# Editing a helical minibinder against a DUF4259 protein

The target is a DUF4259 domain-containing protein from Actinomycetes, and the sequence used here may represent a single domain of it.

Target sequence: MMVEDFPAKEESIIREVLLEGLDDWVPVDRVIGMARELAEEDGEEFRGLATSVLELVLRRELMTVGEIGESGFESWLAPADAVVASVVARLDGVDWLPLGGACWLANTSAGDRLATEWLAG

Starting binder, 69 residues long: MEISERRRNRALIRFFFALFQFLLWAEENGIITEEEVIRILEEAIEFIGELSPRVAKFLKKELEYYIKR

Folding the sequences together gives this model.
Amino acid sequence: MMVEDFPAKEESIIREVLLEGLDDWVPVDRVIGMARELAEEDGEEFRGLATSVLELVLRRELMTVGEIGESGFESWLAPADAVVASVVARLDGVDWLPLGGACWLANTSAGDRLATEWLAG
Amino acid sequence: MEISERRRNRALIRFFFALFQFLLWAEENGIITEEEVIRILEEAIEFIGELSPRVAKFLKKELEYYIKR
């Protein structure tokens, strides 16, 4: 059982993304969209919040980043910090409007367990 | 029922983004105009809204961000 201590805004986003990830893959657009809504409430910049969420789910091995390929989800094979840098670079290249074309997220076994615990209780 | 609703919602999101990428490709290749991309996506969102208002609301925001880019 994994006990996670996340900052409040990040936790709100991570909870929703992991729950969505129980049944299928999640486009990074969902992280960005939720970050926009929460950051707007406080007059903060959404890109930093979205990046923080990605750092947390990847470094804590709750999700992986990848592409939807012929055999299903094809995870990028790199350390978490390199993956985050690559995602941010792709998003910068499309002015953070990826429209489903930047990357996707998939739960790991640990991500599934945490989401299931949150769903149960 | 809740699980089947989640599966439907995922399918709608994946369909919409696949359509979006295709229309952007078509626009880039001169087959349709940007105005046509937006009009087709608005119609797709309206159809999706008949099946899932929640998904339509999310996708409408995504399209608005694209229009205002």
């Amino acid at each position: 059982m994994m006990v996670e201590d996340f900052p409040a805004k990040e936790e709100s986003i991570i909870r929703e993304v992991l729950l969505e990830g129980l049944d299928d893959w999640v486009p990074v657009d969902r992280v960005i969209g939720m970050a926009r809504e929460l950051a707007e409430e406080d007059g903060e910049e959404f890109r930093g919040l979205a990046t923080s969420v990605l750092e947390l789910v990847l470094r804590r091995e709750l999700m992986t980043v990848g592409e939807i390929g012929e055999s299903g989800f094809e995870s990028w094979l790199a350390p978490a910090d390199a993956v985050v840098a690559s995602v941010v670079a792709r998003l910068d290249g499309v002015d953070w409007l990826p429209l489903g074309g930047a990357c996707w997220l998939a739960n790991t076994s640990a991500g599934d367990r945490l989401a299931t615990e949150w769903l149960a209780g | 029922m809740e699980i089947s609703e989640r599966r439907r919602n995922r399918a709608l999101i994946r369909f919409f983004f696949a359509l979006f990428q295709f229309l952007l490709w078509a626009e880039e290749n001169g087959i349709i105009t940007e105005e046509e991309v937006i009009r087709i996506l608005e119609e797709a969102i309206e159809f999706i809204g008949e099946l899932s208002p929640r998904v339509a609301k999310f996708l409408k925001k995504e399209l608005e961000y694209y229009i205002k880019r």

The site on the target mixes charged and nonpolar surfaces. It includes an acidic stretch (Glu20, Asp23 and Asp24), a helix bearing both charges (Asp29, Arg30, Arg36, Glu37 and Glu40), and the nonpolar side chains of Trp25, Pro27, Leu97, Leu99 and Trp104. Loops around Gly69 and Gly100 offer backbone groups for hydrogen bonding.

Each step tried one edit on the baseline, meaning the best design so far. However plausible they look, the structures and binding effects described here were all computed, and none was measured.

## Step 1: R14Y

Replacing Arg14 in the binder's first helix with tyrosine left predicted affinity about the same. The starting design could not be placed reliably on the target, and neither could this variant, so there were no contacts to compare. The starting design remained the baseline.

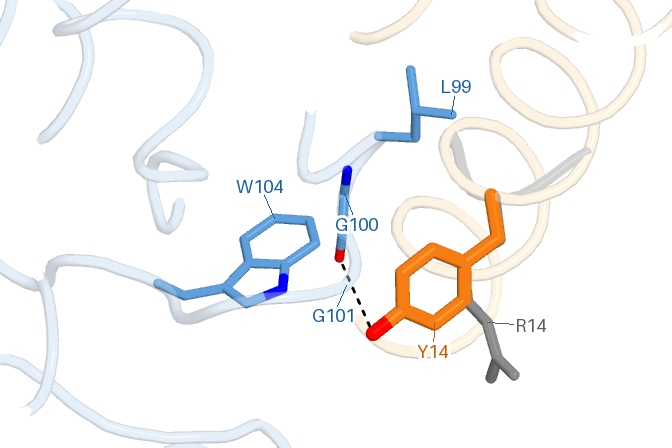
R14Y, with the old binder laid onto the new pose, showing the old side chain in gray, the new one in orange, and target Leu99, Gly100, Gly101 and Trp104 in blue. Each close-up shows one of several predicted models, with close polar atoms joined by dashes; the description keeps to bonds found in a majority of the models.

## Step 2: F17L

Predicted affinity fell when Phe17, also in the binder's first helix, became leucine. The edit kept the position hydrophobic but removed its aromatic ring. With the binding arrangement still uncertain, the loss could not be traced to any contact.

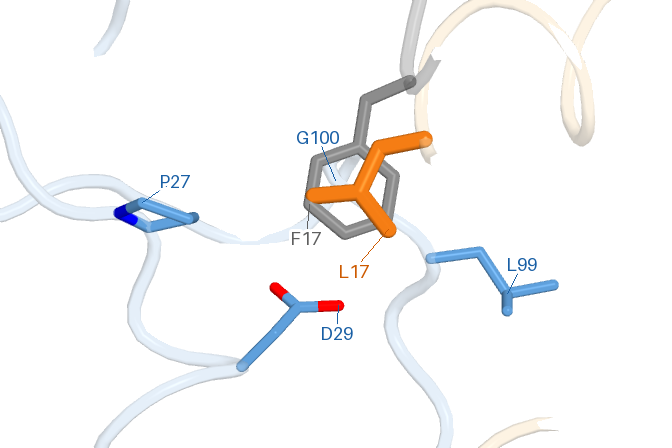
F17L beside target Pro27, Asp29, Leu99 and Gly100.

## Step 3: F17I

Isoleucine at the same position also lowered predicted affinity. It branches close to the backbone and lacks phenylalanine's flat face. Either difference could have mattered, but there was no dependable complex to check against.

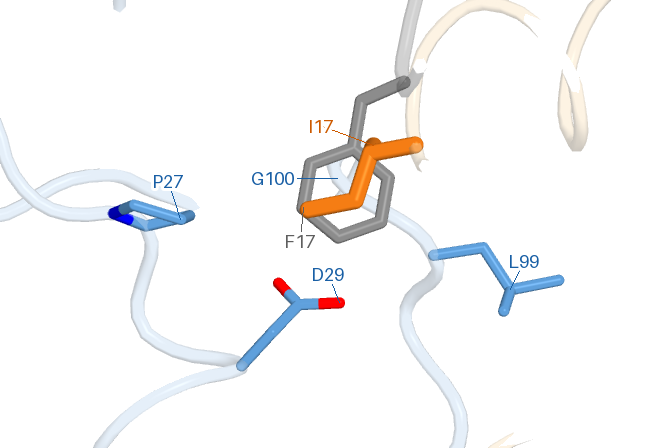
F17I with target Pro27, Asp29, Leu99 and Gly100.

## Step 4: F17W

With tryptophan in place of binder Phe17, predicted affinity fell again. The pose stayed unresolved, but the result suggested that simply being aromatic, or larger, was not enough. Phenylalanine stayed.

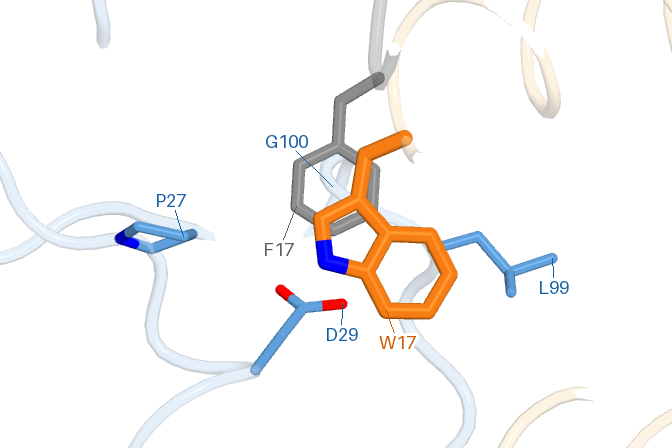
F17W near target Pro27, Asp29, Leu99 and Gly100.

## Step 5: L24F

Changing Leu24, farther along the binder's first helix, to phenylalanine made little difference to predicted affinity. The new ring found no consistent partner on the target, so its extra surface apparently went unused. The edit was not kept.

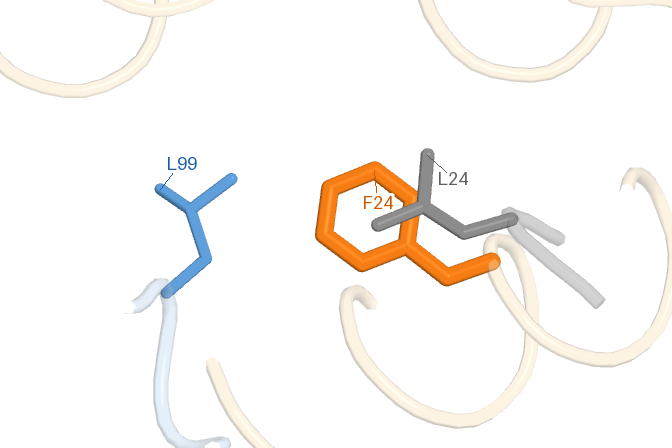
L24F shown with target Leu99.

## Step 6: F58Y

Predicted affinity held roughly steady when Phe58 in the binder's third helix became tyrosine. Tyr58 rested against target Arg30, whereas the baseline had no trustworthy contacts to compare. The added hydroxyl brought no evident benefit, and Phe58 was retained.

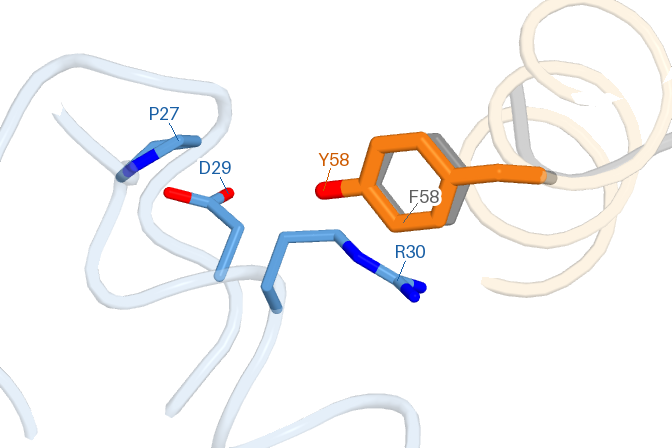
F58Y beside target Pro27, Asp29 and Arg30.

## Step 7: R10A

Trimming Arg10 in the binder's first helix to alanine made predicted affinity rise sharply. Where the baseline's placement had been uncertain, Ala10 now sat against target Trp104.

A likely explanation is that the long, charged arginine had obstructed a close approach. Alanine favors helices, and its methyl group can meet a tryptophan ring at short range. The R10A design became the baseline.

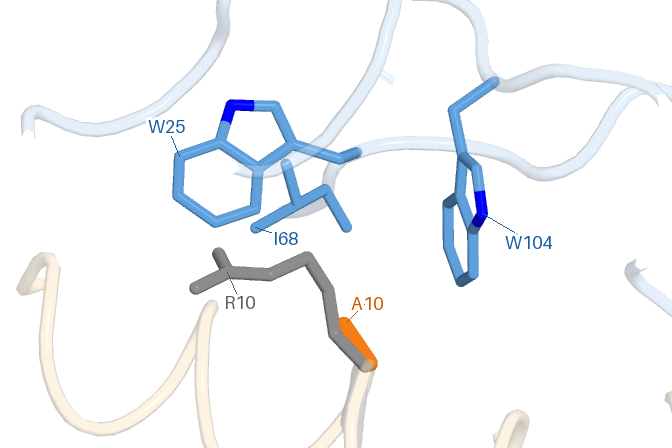
R10A, with the old binder overlaid on the new pose, beside target Trp25, Ile68 and Trp104.

## Step 8: F17L

Tried on the new baseline, F17L caused a steep fall in predicted affinity. Binder Phe17 had lain against target Asp29, Leu99 and Gly100, while leucine reached only the latter two. Binder Glu62 also lost its close approach to the like-charged target Asp29, but any relief was insufficient. The ring probably spanned this surface in a way leucine could not.

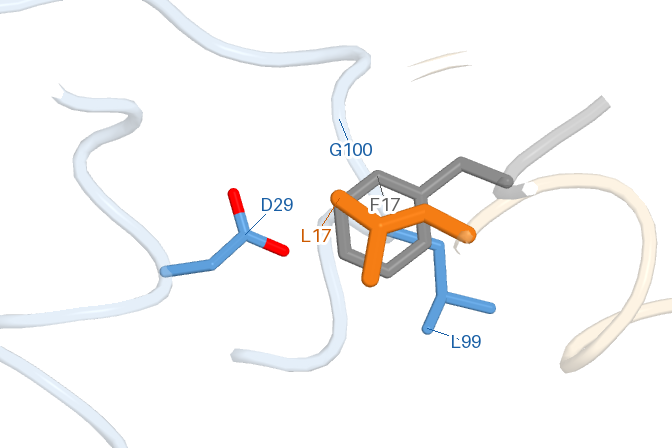
F17L with target Asp29, Leu99 and Gly100.

## Step 9: R6L

Predicted affinity fell when Arg6, near the start of the binder's first helix, became leucine. Arginine had hydrogen-bonded to the backbone of target Leu22 and Asp24 while lying along Asp23, Asp24 and Trp25. Leucine still touched Asp24 and Trp25, but its side chain cannot form hydrogen bonds, which plausibly explains the decline.

Elsewhere, binder Lys61 lost its salt bridge to target Glu37. New contacts from binder Glu62 to target Asp29 and from binder Tyr65 to target Arg30 did not compensate.

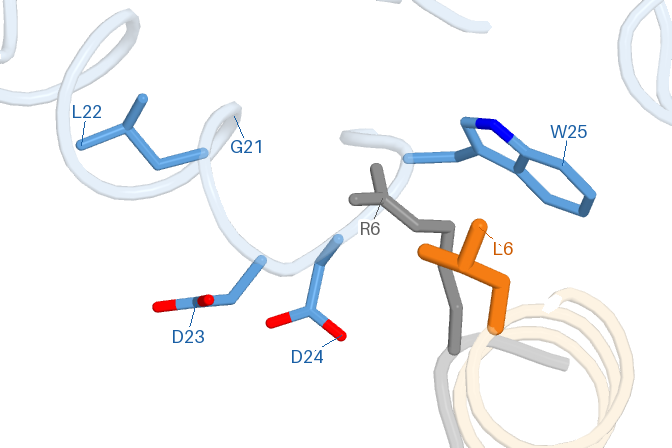
R6L alongside target Gly21, Leu22, Asp23, Asp24 and Trp25.

## Step 10: F17D

Aspartate at binder position 17 sent predicted affinity far below the baseline. It kept contact with target Leu99 but lost Asp29 and Gly100. A short, charged side chain was probably a poor substitute for a broad nonpolar face, especially with an acidic target residue nearby.

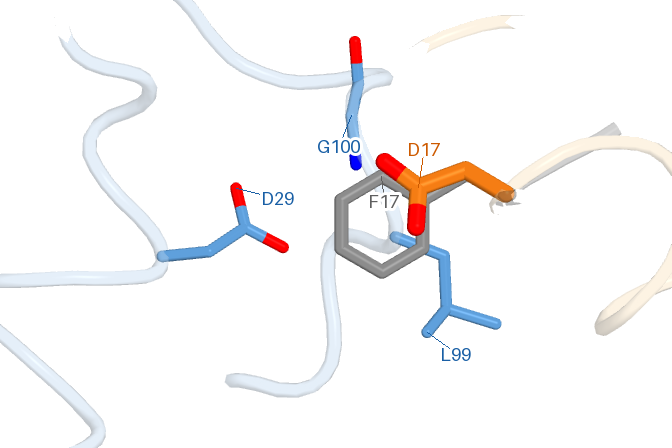
F17D near target Asp29, Leu99 and Gly100.

## Step 11: E62L

Swapping Glu62 in the binder's third helix for leucine left predicted affinity essentially unchanged. Glutamate had formed a salt bridge with target Arg36 but also sat near the negative Asp29. Leucine only grazed target Leu97 and Leu99, while binder Phe17 gained contact with target Pro27. Removing an attraction and a repulsion together may have evened out. The baseline kept Glu62.

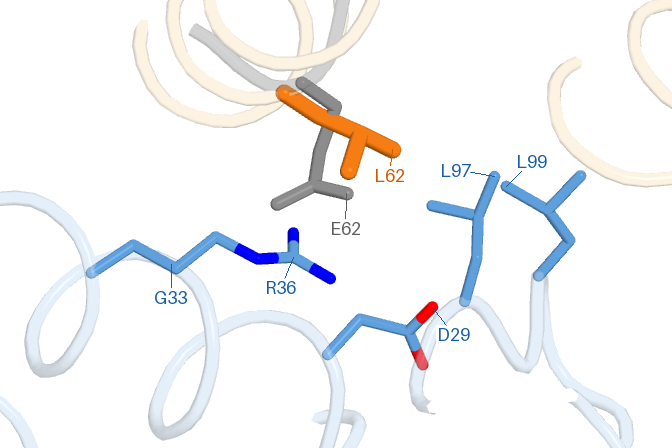
E62L among target Asp29, Gly33, Arg36, Leu97 and Leu99.

## Step 12: F17V

Predicted affinity fell heavily with valine replacing binder Phe17. Valine touched target Gly100 and Gly101 but gave up Asp29 and Leu99. Binder Gln21 also stopped packing against Leu99, and binder Arg6 lost its hydrogen bond to the target's Asp24 backbone.

Gains elsewhere, including a hydrogen bond from binder Arg14 to the backbone of target Ile68, did not offset this. Together with the other replacements, the result pointed to a need for phenylalanine's particular size and shape.

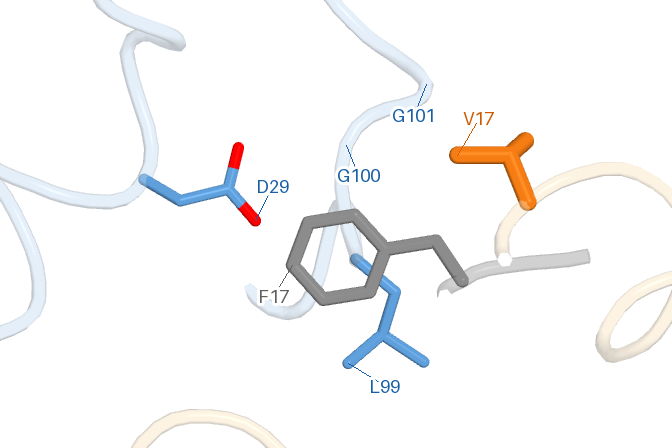
F17V beside target Asp29, Leu99, Gly100 and Gly101.

## Step 13: N9D

Turning Asn9 in the binder's first helix into aspartate produced a large fall in predicted affinity. Asparagine had hydrogen-bonded to target Asp24, whereas aspartate made no lasting contact. The bridge from binder Lys61 to target Glu37 disappeared too. Although similar in shape, aspartate lacks asparagine's hydrogen-bond donor, and its charge was probably repelled by the acidic stretch.

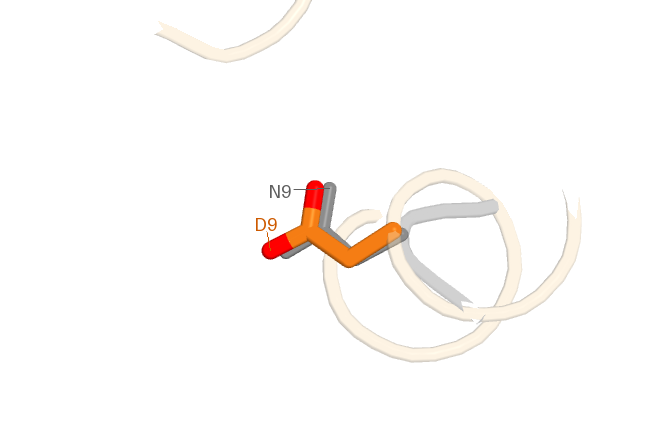
N9D, with the old binder laid onto the new pose and no target residue close enough to draw.

## Step 14: E62G

Predicted affinity dropped sharply when binder Glu62 became glycine. The position lost both its salt bridge to target Arg36 and its proximity to Asp29, with nothing in their place. Since leucine had shed the same interactions without penalty, the missing bridge alone was an unlikely cause. Glycine may have loosened the helix or left a gap.

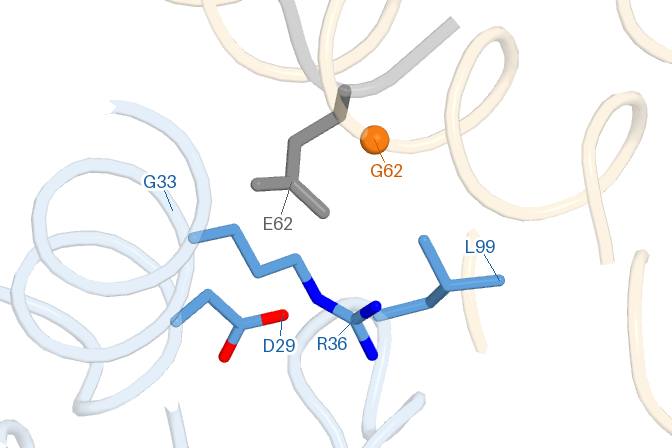
E62G with target Asp29, Gly33, Arg36 and Leu99.

## Step 15: I13E

Glutamate in place of Ile13, in the binder's first helix, kept predicted affinity about level. Isoleucine had nestled against target Pro27 and Trp104. Glutamate retained Pro27 and formed a salt bridge with target Arg30, but lost Trp104 and approached the like-charged Glu20.

Nearby contacts rearranged, with target Pro27 meeting binder Phe17 instead of Phe58. Gains and losses seemed to cancel, and the edit was not carried forward.

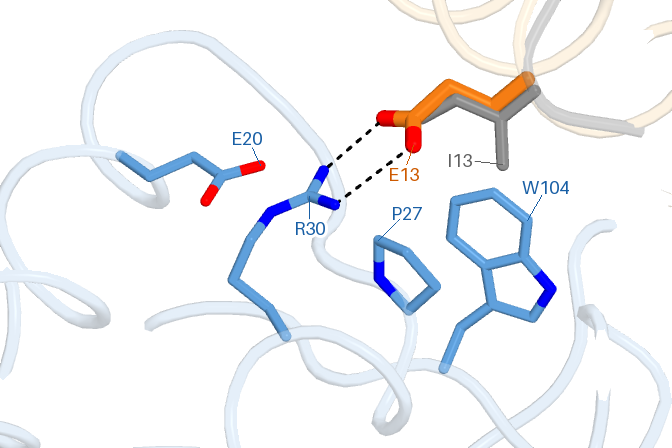
I13E among target Glu20, Pro27, Arg30 and Trp104.

## Step 16: N9E

Replacing binder Asn9 with glutamate cut predicted affinity steeply. The hydrogen bond to target Asp24 vanished, Glu9 found no stable partner, and the binder shifted. Its Arg6 lost hold of target Trp25 and the Asp24 backbone, and its Arg7 lost a hydrogen bond to the backbone of target Gly69. Acids of both lengths had now fared badly, suggesting that charge mattered more than reach.

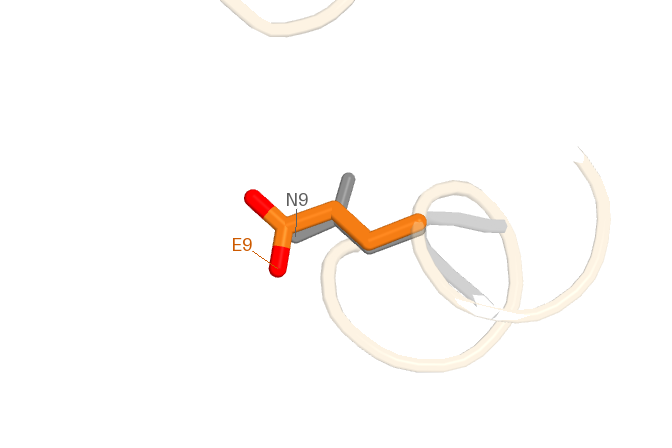
N9E, with the old binder overlaid on the new pose and no target residue near enough to show.

## Step 17: E62H

With histidine at binder position 62, predicted affinity fell. The ring merely brushed target Asp29 and Leu99, and the salt bridge to Arg36 was gone. Binder Tyr65 gained a hydrogen bond to that arginine, but binder Lys61 lost its bridge to target Glu37. Histidine may have suited the helix or the space less well than glutamate or leucine, though the contacts did not settle this.

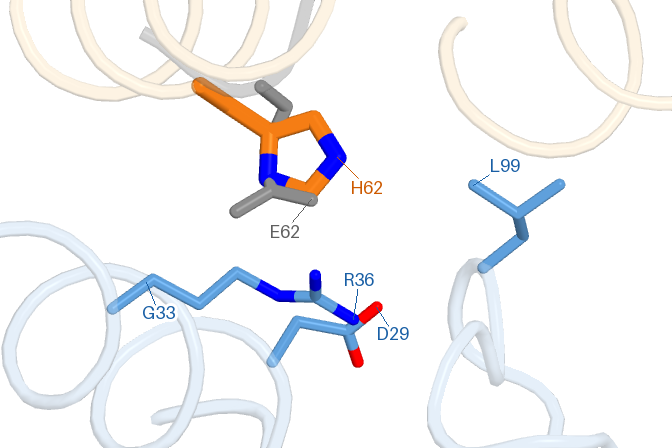
E62H beside target Asp29, Gly33, Arg36 and Leu99.

## Step 18: Q21R

Predicted affinity rose when Gln21 in the binder's first helix became arginine. Both side chains lay against target Leu99 and hydrogen-bonded to its backbone, so local contacts did not explain the gain.

Farther away, binder Arg54 gained a salt bridge with target Glu20, and binder Arg6 moved a hydrogen bond from the backbone of target Asp24 to that of Asp23. These adjustments, or the added positive charge facing an acidic target, may have helped. Q21R joined R10A in the baseline.

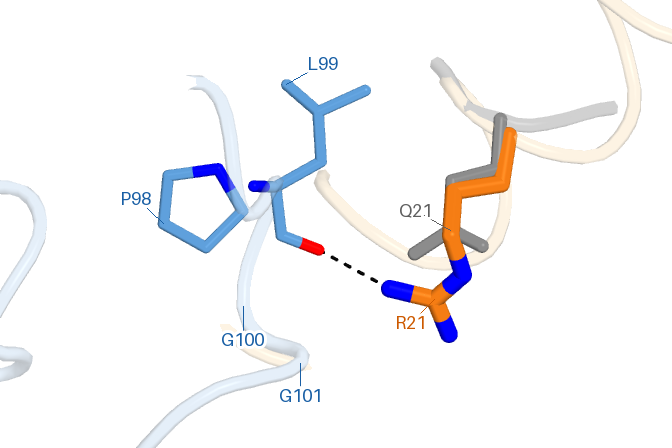
Q21R alongside target Pro98, Leu99, Gly100 and Gly101.

## What this target wants from a binder

The best design carried R10A and Q21R, and its predicted affinity was far above that of the start.

Final sequence: MEISERRRNAALIRFFFALFRFLLWAEENGIITEEEVIRILEEAIEFIGELSPRVAKFLKKELEYYIKR

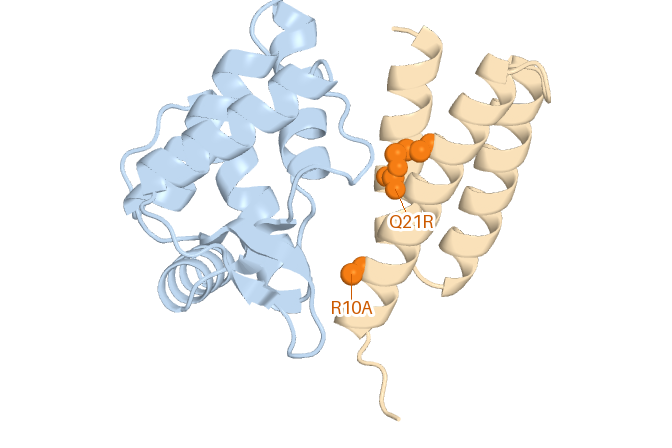
The final complex, with the target in pale blue, the binder in pale orange, and the side chains changed by R10A and Q21R as orange spheres.

The predictions favor a first helix that fits closely against the target's nonpolar surface. That means a small residue at binder position 10, where alanine met target Trp104, and phenylalanine at 17, across target Asp29, Leu99 and Gly100. Smaller, larger and acidic replacements for Phe17 all lowered predicted affinity.

Around this core, they favor hydrogen-bond donors: binder Arg6 and Asn9 at the acidic stretch, and Arg21 at the backbone of target Leu99. Leucine at 6 and especially acids at 9 are best avoided. Binder Arg7 also bonded to the backbone of target Gly69 and Glu70, but was never varied. Position 13 accepted either isoleucine or glutamate.

In the modelled complex, the binder's third helix added packing through Phe58 and Tyr65, and its Arg54, Lys61 and Lys68 formed salt bridges with target acids, though no edit tested those bridges directly. At position 62, the predictions favor a helix-friendly side chain such as glutamate or leucine over histidine and, above all, glycine.